# A minibinder against the gliding motility lipoprotein GldH

The starting design is a 64-residue minibinder that lays its strands and adjoining loops against a loop-rich surface of GldH, a gliding motility lipoprotein from Bacteroidota. All structures and binding effects here are computed, not measured.

Target sequence: MKKVSFNKFLLASIIITAFHGCATIDVFEKNTPIPGNKWSRDFAATGSFEITDTASYYNIYIVLRHTDSYNYNNIWLNVGVMSPGDSMRFQKMDLTLGNDRDGWEGTGMNDIWEVRKLLFGQPRRFVRPGSYNFSIRHIMRDDPLPHVMSAGLRIEKAP

Starting design: MTYLKHKGKKYLVLQDHPKNNPSKVFVTIYELDKDDFFIGMYDMTSDSSDEEVILEQVKELLDK

Here is the predicted structure of the unmutated complex.
């Protein structure tokens, strides 16, 4: 009983760990540095990622890094995603970065703030396997928009 | 954001919230073509964040 019980637990633990490790390590993140921390309106942060698993749900984040000197509590973005075999589709988004009372959202270190904003408010599946392309531009009134250091996309399987 | 149709033209109206200026809303107005490309830009400030108030102010700006 003791020997079989321990072997059974070890096998179950190994299997569970292996499945969780394989299932949860599909993480993509690309952050594009913005030259001089001055984001020109015609400068797109772009990238591509591969999806092979259309059955799993993914959390999709916009990732921004900005300095303490950023002049707004929000940022308007135009975010494009091109699915395999499709044209790029754009969505305009208002992302809250902070407020006057509580300061900046996200994680701060050395006057730099990183925020990850969950798109769509919920996990999503991808409809087709293959290569996806993305494009992120700001659509604020400022050109260039100062004090933004990088913009990017992060994708990870949802638990 | 709000789409506005005014005198046969289409616009996108965005509100921006400048830090440490709680009495002001910055408003950006993009004129759009038939494919939703930006073909013009206007800006203003408003003392209100009420969408209905802002849209009337935008119409007044566009009529000048």
């Amino acid at each position: 009983m003791k020997k079989v019980s321990f072997n059974k637990f070890l096998l179950a633990s190994i299997i569970i760990t292996a499945f969780h490790g394989c299932a949860t390590i599909d993480v993509f993140e690309k952050n594009t540095p913005i030259p001089g921390n001055k984001w020109s309106r015609d400068f797109a942060a772009t990238g591509s990622f591969e999806i092979t698993d259309t059955a799993s749900y993914y959390n999709i984040y916009i990732v921004l890094r900005h300095t303490d000197s950023y002049n707004y509590n929000n940022i308007w973005l135009n975010v494009g995603v091109m699915s395999p075999g499709d044209s790029m589709r754009f969505q305009k988004m208002d992302l809250t970065l902070g407020n006057d009372r509580d300061g900046w959202e996200g994680t701060g270190m050395n006057d730099i703030w990183e925020v990850r904003k969950l798109l769509f408010g919920q996990p999503r599946r991808f409809v087709r396997p293959g290569s996806y392309n993305f494009s992120i531009r700001h659509i604020m009134r400022d050109d260039p928009l100062p004090h933004v250091m990088s913009a990017g996309l992060r994708i990870e399987k949802a638990p | 954001m709000t789409y506005l149709k005014h005198k046969g033209k289409k616009y996108l109206v965005l509100q921006d919230h400048p830090k440490n200026n709680p009495s002001k809303v910055f408003v950006t107005i993009y004129e759009l073509d038939k494919d939703d490309f930006f073909i013009g830009m206007y800006d203003m400030t408003s003392d209100s964040s009420d969408e209905e108030v802002i849209l009337e102010q935008v119409k007044e700006l566009l009529d000048k």

The binder's second strand lies against the target's Trp76, and the loop after it hydrogen-bonds, backbone to backbone, with the target's Asn71 and Asn73. The third and fourth strands meet the target's Arg141. Each variant swaps binder residues in the parent sequence, meaning the best design so far.

## Tyrosine in place of Leu12 and Leu14, glycine in place of Gln15, tryptophan in place of Lys19

The leucines cover the target's Lys92, Trp76 and Ile139. Gln15 bonds through its backbone to target Trp76, and Lys19 meets target Asn71, Tyr72 and Trp104. This variant is predicted to be a worse binder than the parent sequence. It has no reliable pose, and no single swap can be blamed.

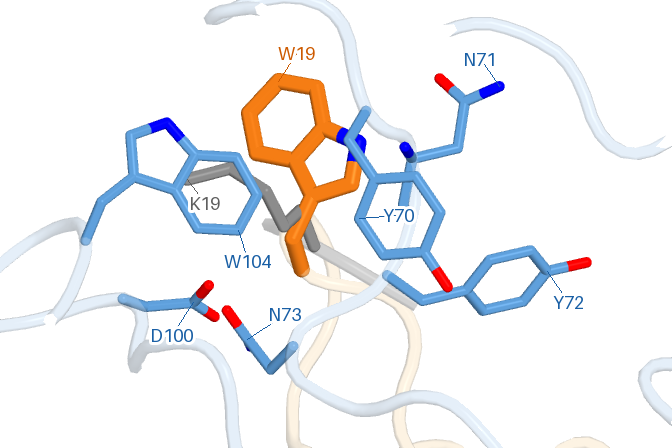
Tryptophan in place of Lys19, overlaid on the parent pose, with the old side chain gray, the new one orange and target residues, including Tyr72 and Trp104, blue. Only one of the repeated predictions is pictured each time, with dashes for its possible hydrogen bonds; a bond that most other predictions lack is treated as absent in the text.

## Tyrosine in place of Thr28

Thr28, on the third strand, rests against the target's Arg141. Should tyrosine be adopted, the target is expected to be held more weakly. The binder's placement becomes uncertain, perhaps because a ring crowds the arginine.

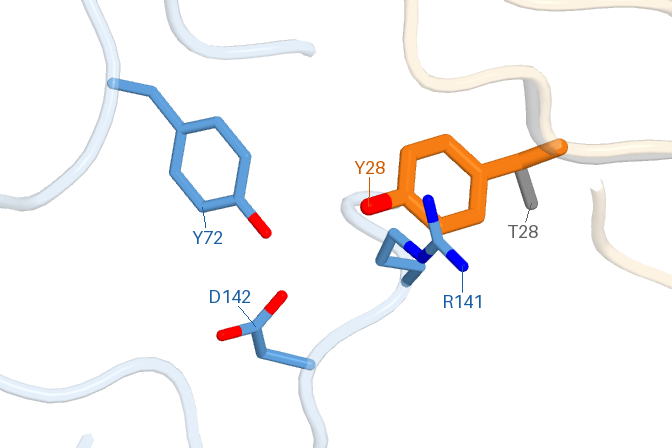
Tyrosine in place of Thr28, overlaid on the parent pose near target Tyr72 and Arg141.

## Methionine in place of Leu14

Leu14, on the second strand, packs against the target's Trp76 and Ile139. Provided methionine is present, the binder's modelled hold loosens. No dependable pose emerges, but a flexible, unbranched chain may fit this hydrophobic patch less snugly.

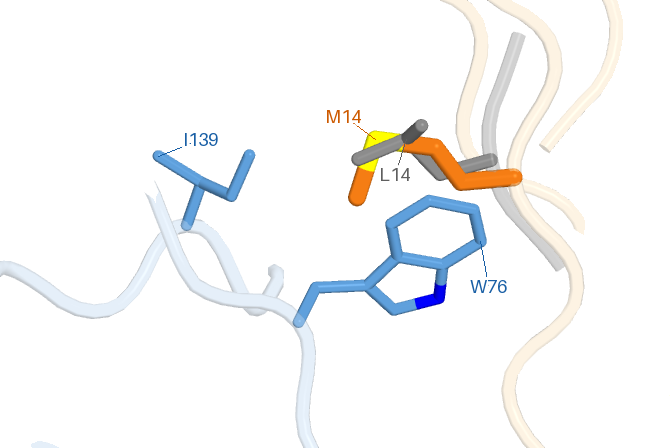
Methionine in place of Leu14, beside target Trp76 and Ile139.

## Serine in place of Tyr3, tyrosine in place of Leu12 and Lys19, glutamate in place of Gln15

Tyr3 grazes the target's Lys92 and Leu12 leans on it, while Gln15 and Lys19 make backbone bonds to target Trp76 and Asn71, respectively. Basically, these swaps push predicted binding downward. The new contacts are unresolved, leaving the cause open.

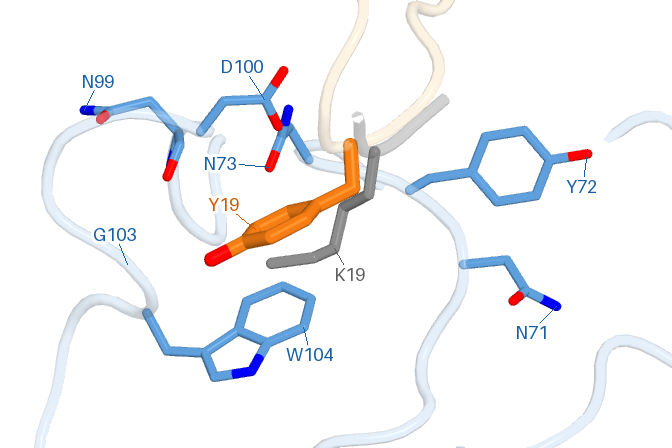
Tyrosine in place of Lys19, overlaid on the parent pose near target Asn71, Tyr72 and Trp104.

## Glycine in place of Met1, leucine in place of Phe26, serine in place of Tyr30, methionine in place of Phe38

Together, the old residues cover the target's Tyr72, Trp76, Lys92, Ile139 and Arg141, and Tyr30 also hydrogen-bonds to its backbone. Computed binding strength seems lower than for the parent sequence. No trustworthy pose results, and the combined loss of hydrophobic surface is a plausible cause.

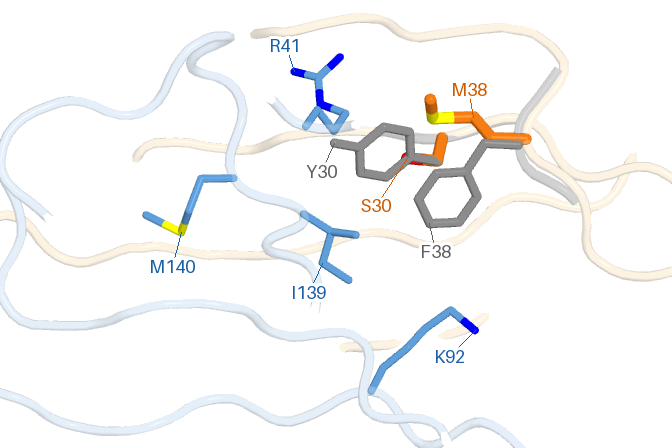
Methionine in place of Phe38 and serine in place of Tyr30, overlaid on the parent pose near target Lys92 and Ile139.

## Aspartate in place of Phe26

Phe26, on the third strand, lies against the target's Tyr72 and Arg141. The aspartate variant is predicted to be a better binder, and it becomes the parent sequence. Asp26 keeps both neighbours and adds a salt bridge to the arginine, a charge pairing that probably explains the gain.

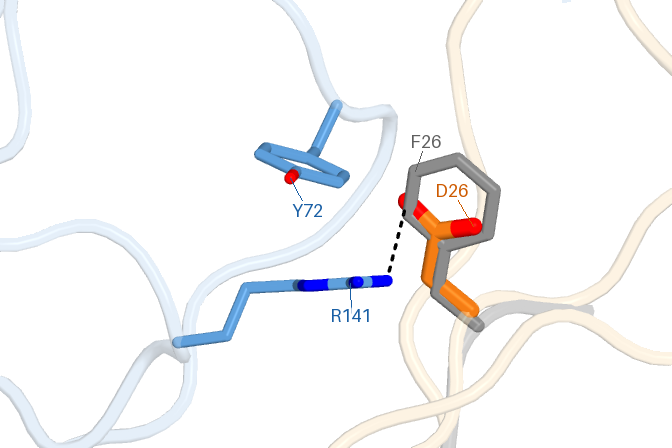
Aspartate in place of Phe26, beside target Tyr72 and Arg141.

## Valine in place of Lys19

In the loop, Lys19 now touches the target's Trp104 and pairs backbones with its Asn71. Should valine be adopted, the target is expected to be held far more weakly. With no settled pose, the contacts cannot explain the drop.

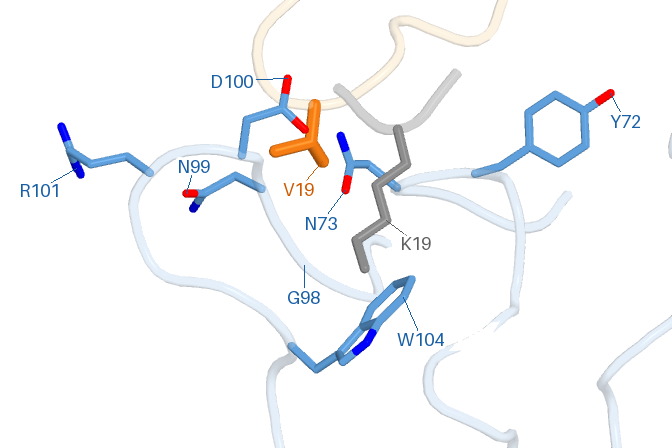
Valine in place of Lys19, overlaid on the parent pose near target Asp100 and Trp104.

## Lysine in place of Gln15, tryptophan in place of Asp16 and Asp43, isoleucine in place of Phe38

Gln15 and Asp16 hydrogen-bond to the target's Asn74 and Trp76. Phe38 touches its Lys92 and Ile139, and Asp43 its Arg141. With these swaps present, the modelled hold loosens greatly. The binder cannot be placed reliably, and the bulky tryptophans are possible contributors.

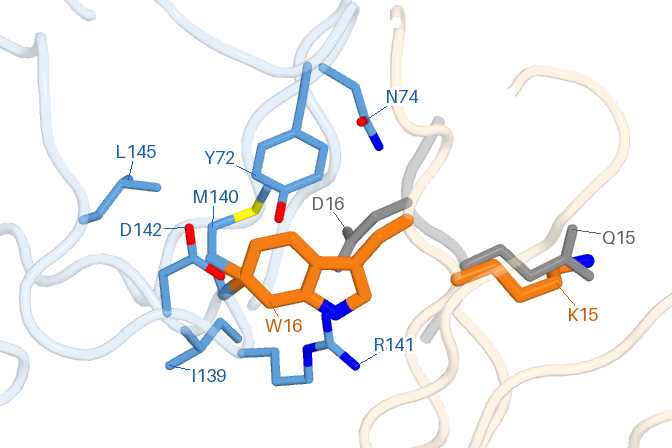
Tryptophan in place of Asp16 and lysine in place of Gln15, near target Tyr72, Asn74 and Met140.

## Valine in place of Leu14

Leu14 still sits against the target's Trp76 and Ile139. Valine pushes predicted binding sharply downward. The pose is uncertain, but the shorter side chain may fail to span the patch.

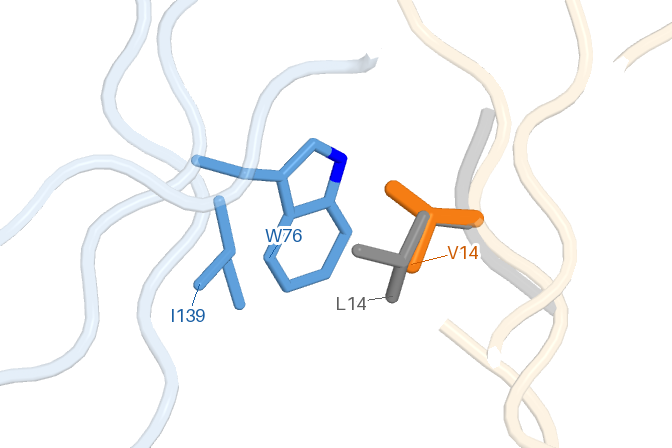
Valine in place of Leu14, overlaid on the parent pose beside target Trp76 and Ile139.

## Tyrosine in place of Leu12, isoleucine in place of Leu14, asparagine in place of Asp26, leucine in place of Met44

Leu12 and Leu14 cover the target's Lys92, Trp76 and Ile139. Asp26 pairs with its Arg141, which Met44 only brushes. Computed binding strength seems far lower than for the parent sequence. No clear pose is found. Neutral asparagine cannot keep the salt bridge, though its share of the loss is unknown.

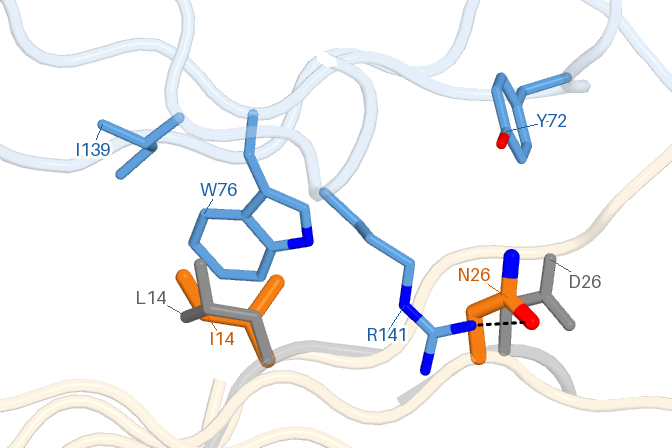
Asparagine in place of Asp26 and isoleucine in place of Leu14, near target Trp76, Ile139 and Arg141.

## Tryptophan in place of Asp43

Asp43, on the fourth strand, lies against the target's Arg141. The tryptophan variant is predicted to be a far worse binder. Its contacts are unresolved, but the large ring may crowd the space around the arginine.

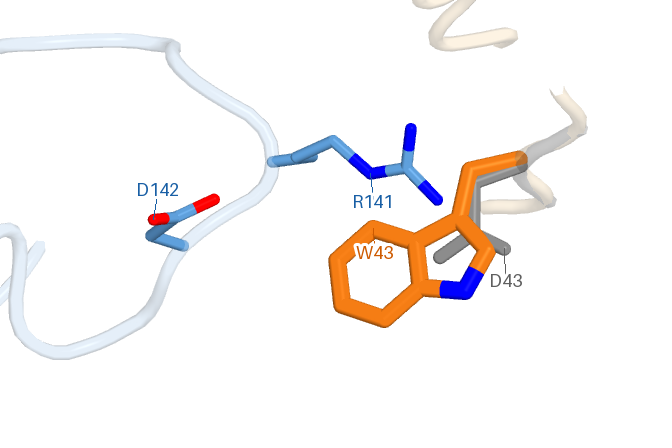
Tryptophan in place of Asp43, overlaid on the parent pose near target Arg141 and Asp142.

## Isoleucine in place of Met44

Met44, next along that strand, scarcely reaches the target's Arg141. Should isoleucine be adopted, the target is expected to be held about equally tightly. The contact stays marginal, which probably explains the indifference, and the parent sequence keeps methionine.

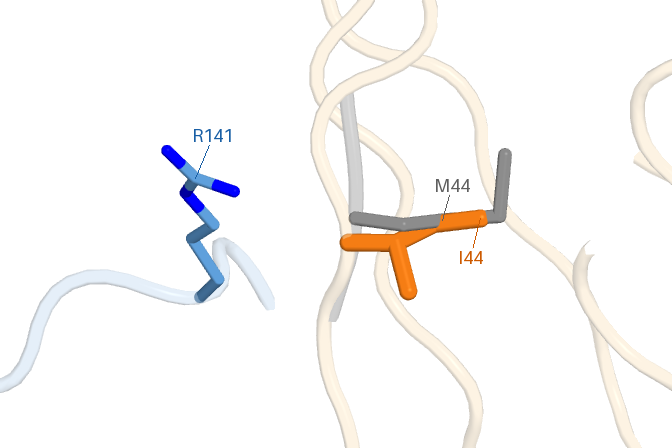
Isoleucine in place of Met44, near target Arg141.

## Glutamate in place of Asp16 and Lys19, tyrosine in place of Asn20, threonine in place of Asp26

Asp16 bonds to the target's Asn74 and Trp76, the backbones of Lys19 and Asn20 to its Asn71 and Asp100, and Asp26 to its Arg141. Provided these swaps are present, the modelled hold loosens markedly. No reliable pose remains. Losing the salt bridge or adding negative charge near target Asp100 could contribute.

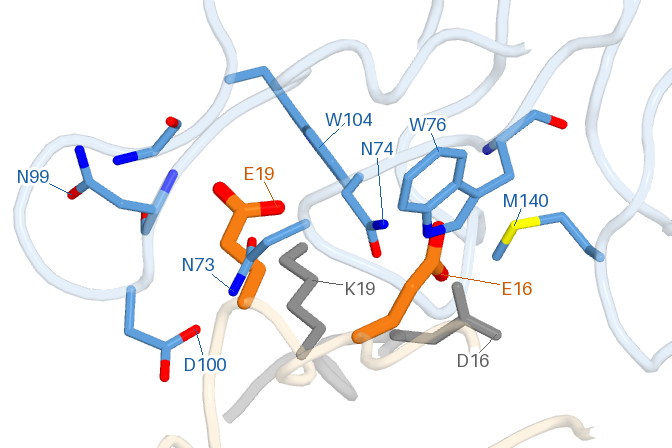
Glutamate in place of Asp16 and Lys19, overlaid on the parent pose near target Asn74, Trp76 and Asp100.

## Serine in place of Asp16

Asp16 ends the second strand, touching the target's Tyr72 and Met140 and hydrogen-bonding to its Asn74 and Trp76. Basically, serine pushes predicted binding strongly upward, and it joins the parent sequence. Ser16 keeps only the tyrosine contact, so contacts alone do not explain the gain. A small, neutral residue may avoid the cost of partly burying a charge.

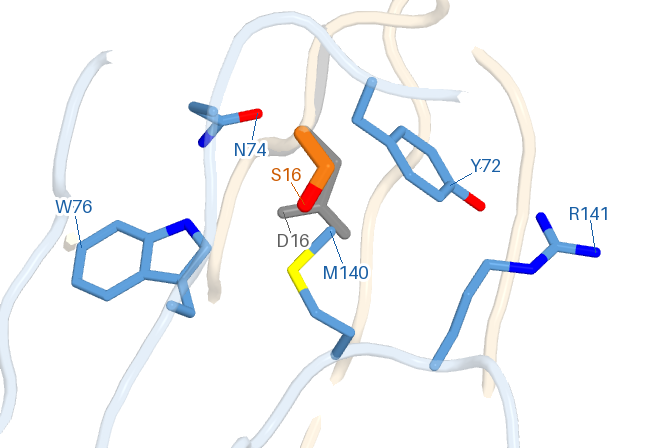
Serine in place of Asp16, among target Tyr72, Asn74, Trp76 and Met140.

## Tyrosine in place of Ser16

Ser16 rests on the target's Tyr72. Computed binding strength for the tyrosine variant seems far lower than for the parent sequence. The pose is no longer well defined, suggesting too little room for a ring.

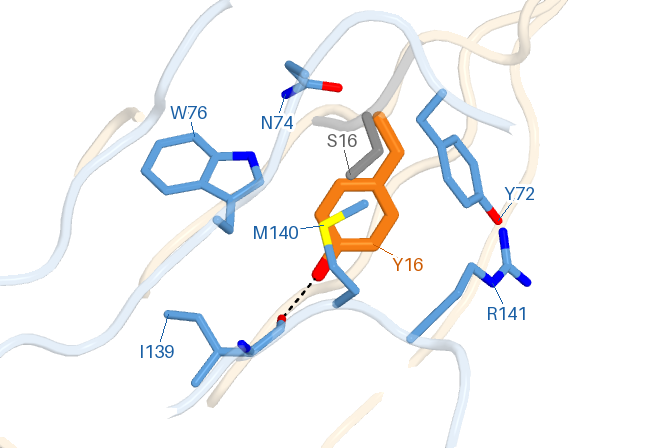
Tyrosine in place of Ser16, among target Tyr72, Trp76 and Met140.

## Arginine in place of Tyr30

Tyr30, on the third strand, lies against the target's Ile139 and hydrogen-bonds to its backbone. The arginine variant is predicted to be a worse binder. Arg30 only skims that isoleucine, so the lost packing and hydrogen bond are the likely cause.

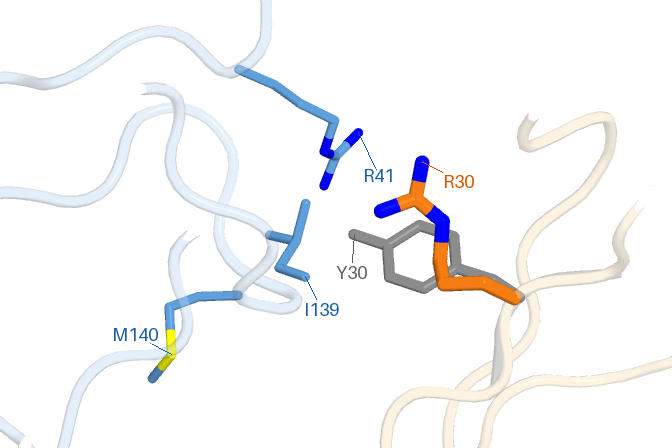
Arginine in place of Tyr30, near target Arg41, Ile139 and Met140.

## Phenylalanine in place of Leu14

Leu14 contacts the target's Trp76 and Ile139. Should phenylalanine be adopted, the target is expected to be held far more weakly. Phe14 keeps both partners, so the contacts give no explanation. Since methionine and valine also fare poorly, leucine's particular shape probably matters.

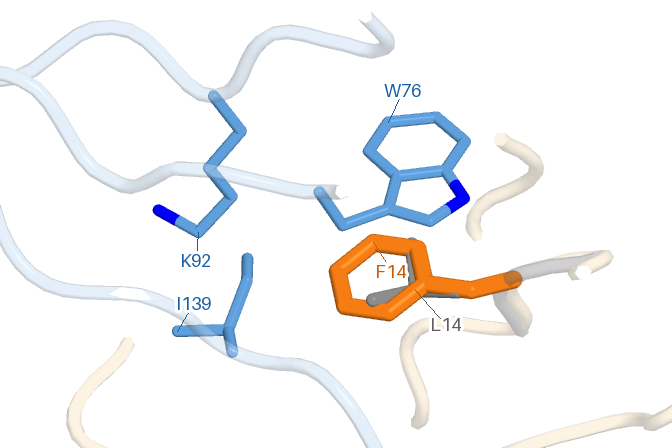
Phenylalanine in place of Leu14, beside target Trp76, Lys92 and Ile139.

## Tyrosine in place of His17, valine in place of Lys19 and Asp43, glycine in place of Asn20

His17, Lys19 and Asn20 bond through their backbones to the target's Asn71, Asn73, Asn74 and Asp100. Lys19 also touches its Tyr72 and Trp104, and Asp43 now forms a salt bridge with its Arg141. Provided these swaps are present, the modelled hold tightens, and all are carried forward.

The backbone bonds persist, while Tyr17 adds packing against target Asn74 and Val19 against target Asn71. Val43 touches the arginine without a salt bridge, and binder Asp26 loses a hydrogen bond to target Tyr72. Closer loop packing may outweigh these losses, but no swap can be credited individually. Valine at position 19 fares badly alone in an earlier parent sequence, so its effect probably depends on its neighbours.

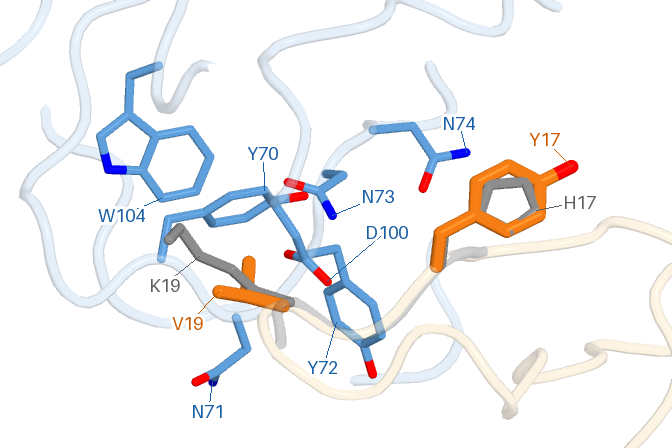
Valine in place of Lys19 and tyrosine in place of His17, near target Asn71, Tyr72, Asn74 and Trp104.

## The final design and what GldH wants

That last variant is the best overall, with a confidently modelled interface and far better predicted binding than the start. It carries Ser16, Tyr17, Val19, Gly20, Asp26 and Val43.

Final design: MTYLKHKGKKYLVLQSYPVGNPSKVDVTIYELDKDDFFIGMYVMTSDSSDEEVILEQVKELLDK

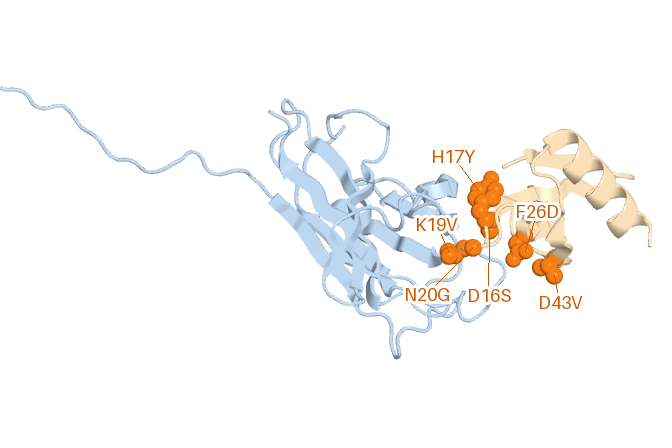
The whole final complex, with the target pale blue, the binder pale orange and side chains that differ from the start as orange spheres.

The predictions favor a binder whose backbone at positions 15, 17, 19 and 20 hydrogen-bonds to the target's Asn71, Asn73, Asn74, Trp76 and Asp100. Among side chains, they favor leucine at 14 against target Trp76 and Ile139, small, neutral serine at 16 beside target Tyr72, aspartate at 26 to pair with target Arg141, and tyrosine at 30 to pack and hydrogen-bond at target Ile139. The binder's Tyr17, Val19, Gly20 and Val43 are supported only as a set. Its Met1, Leu12 and Phe38 cover target Lys92 but are never tested alone, while position 44 tolerates isoleucine.

The same predictions argue against reshaping the binder's Leu14, exchanging its Tyr30 for arginine, or placing large aromatic rings at positions 16, 28 and 43.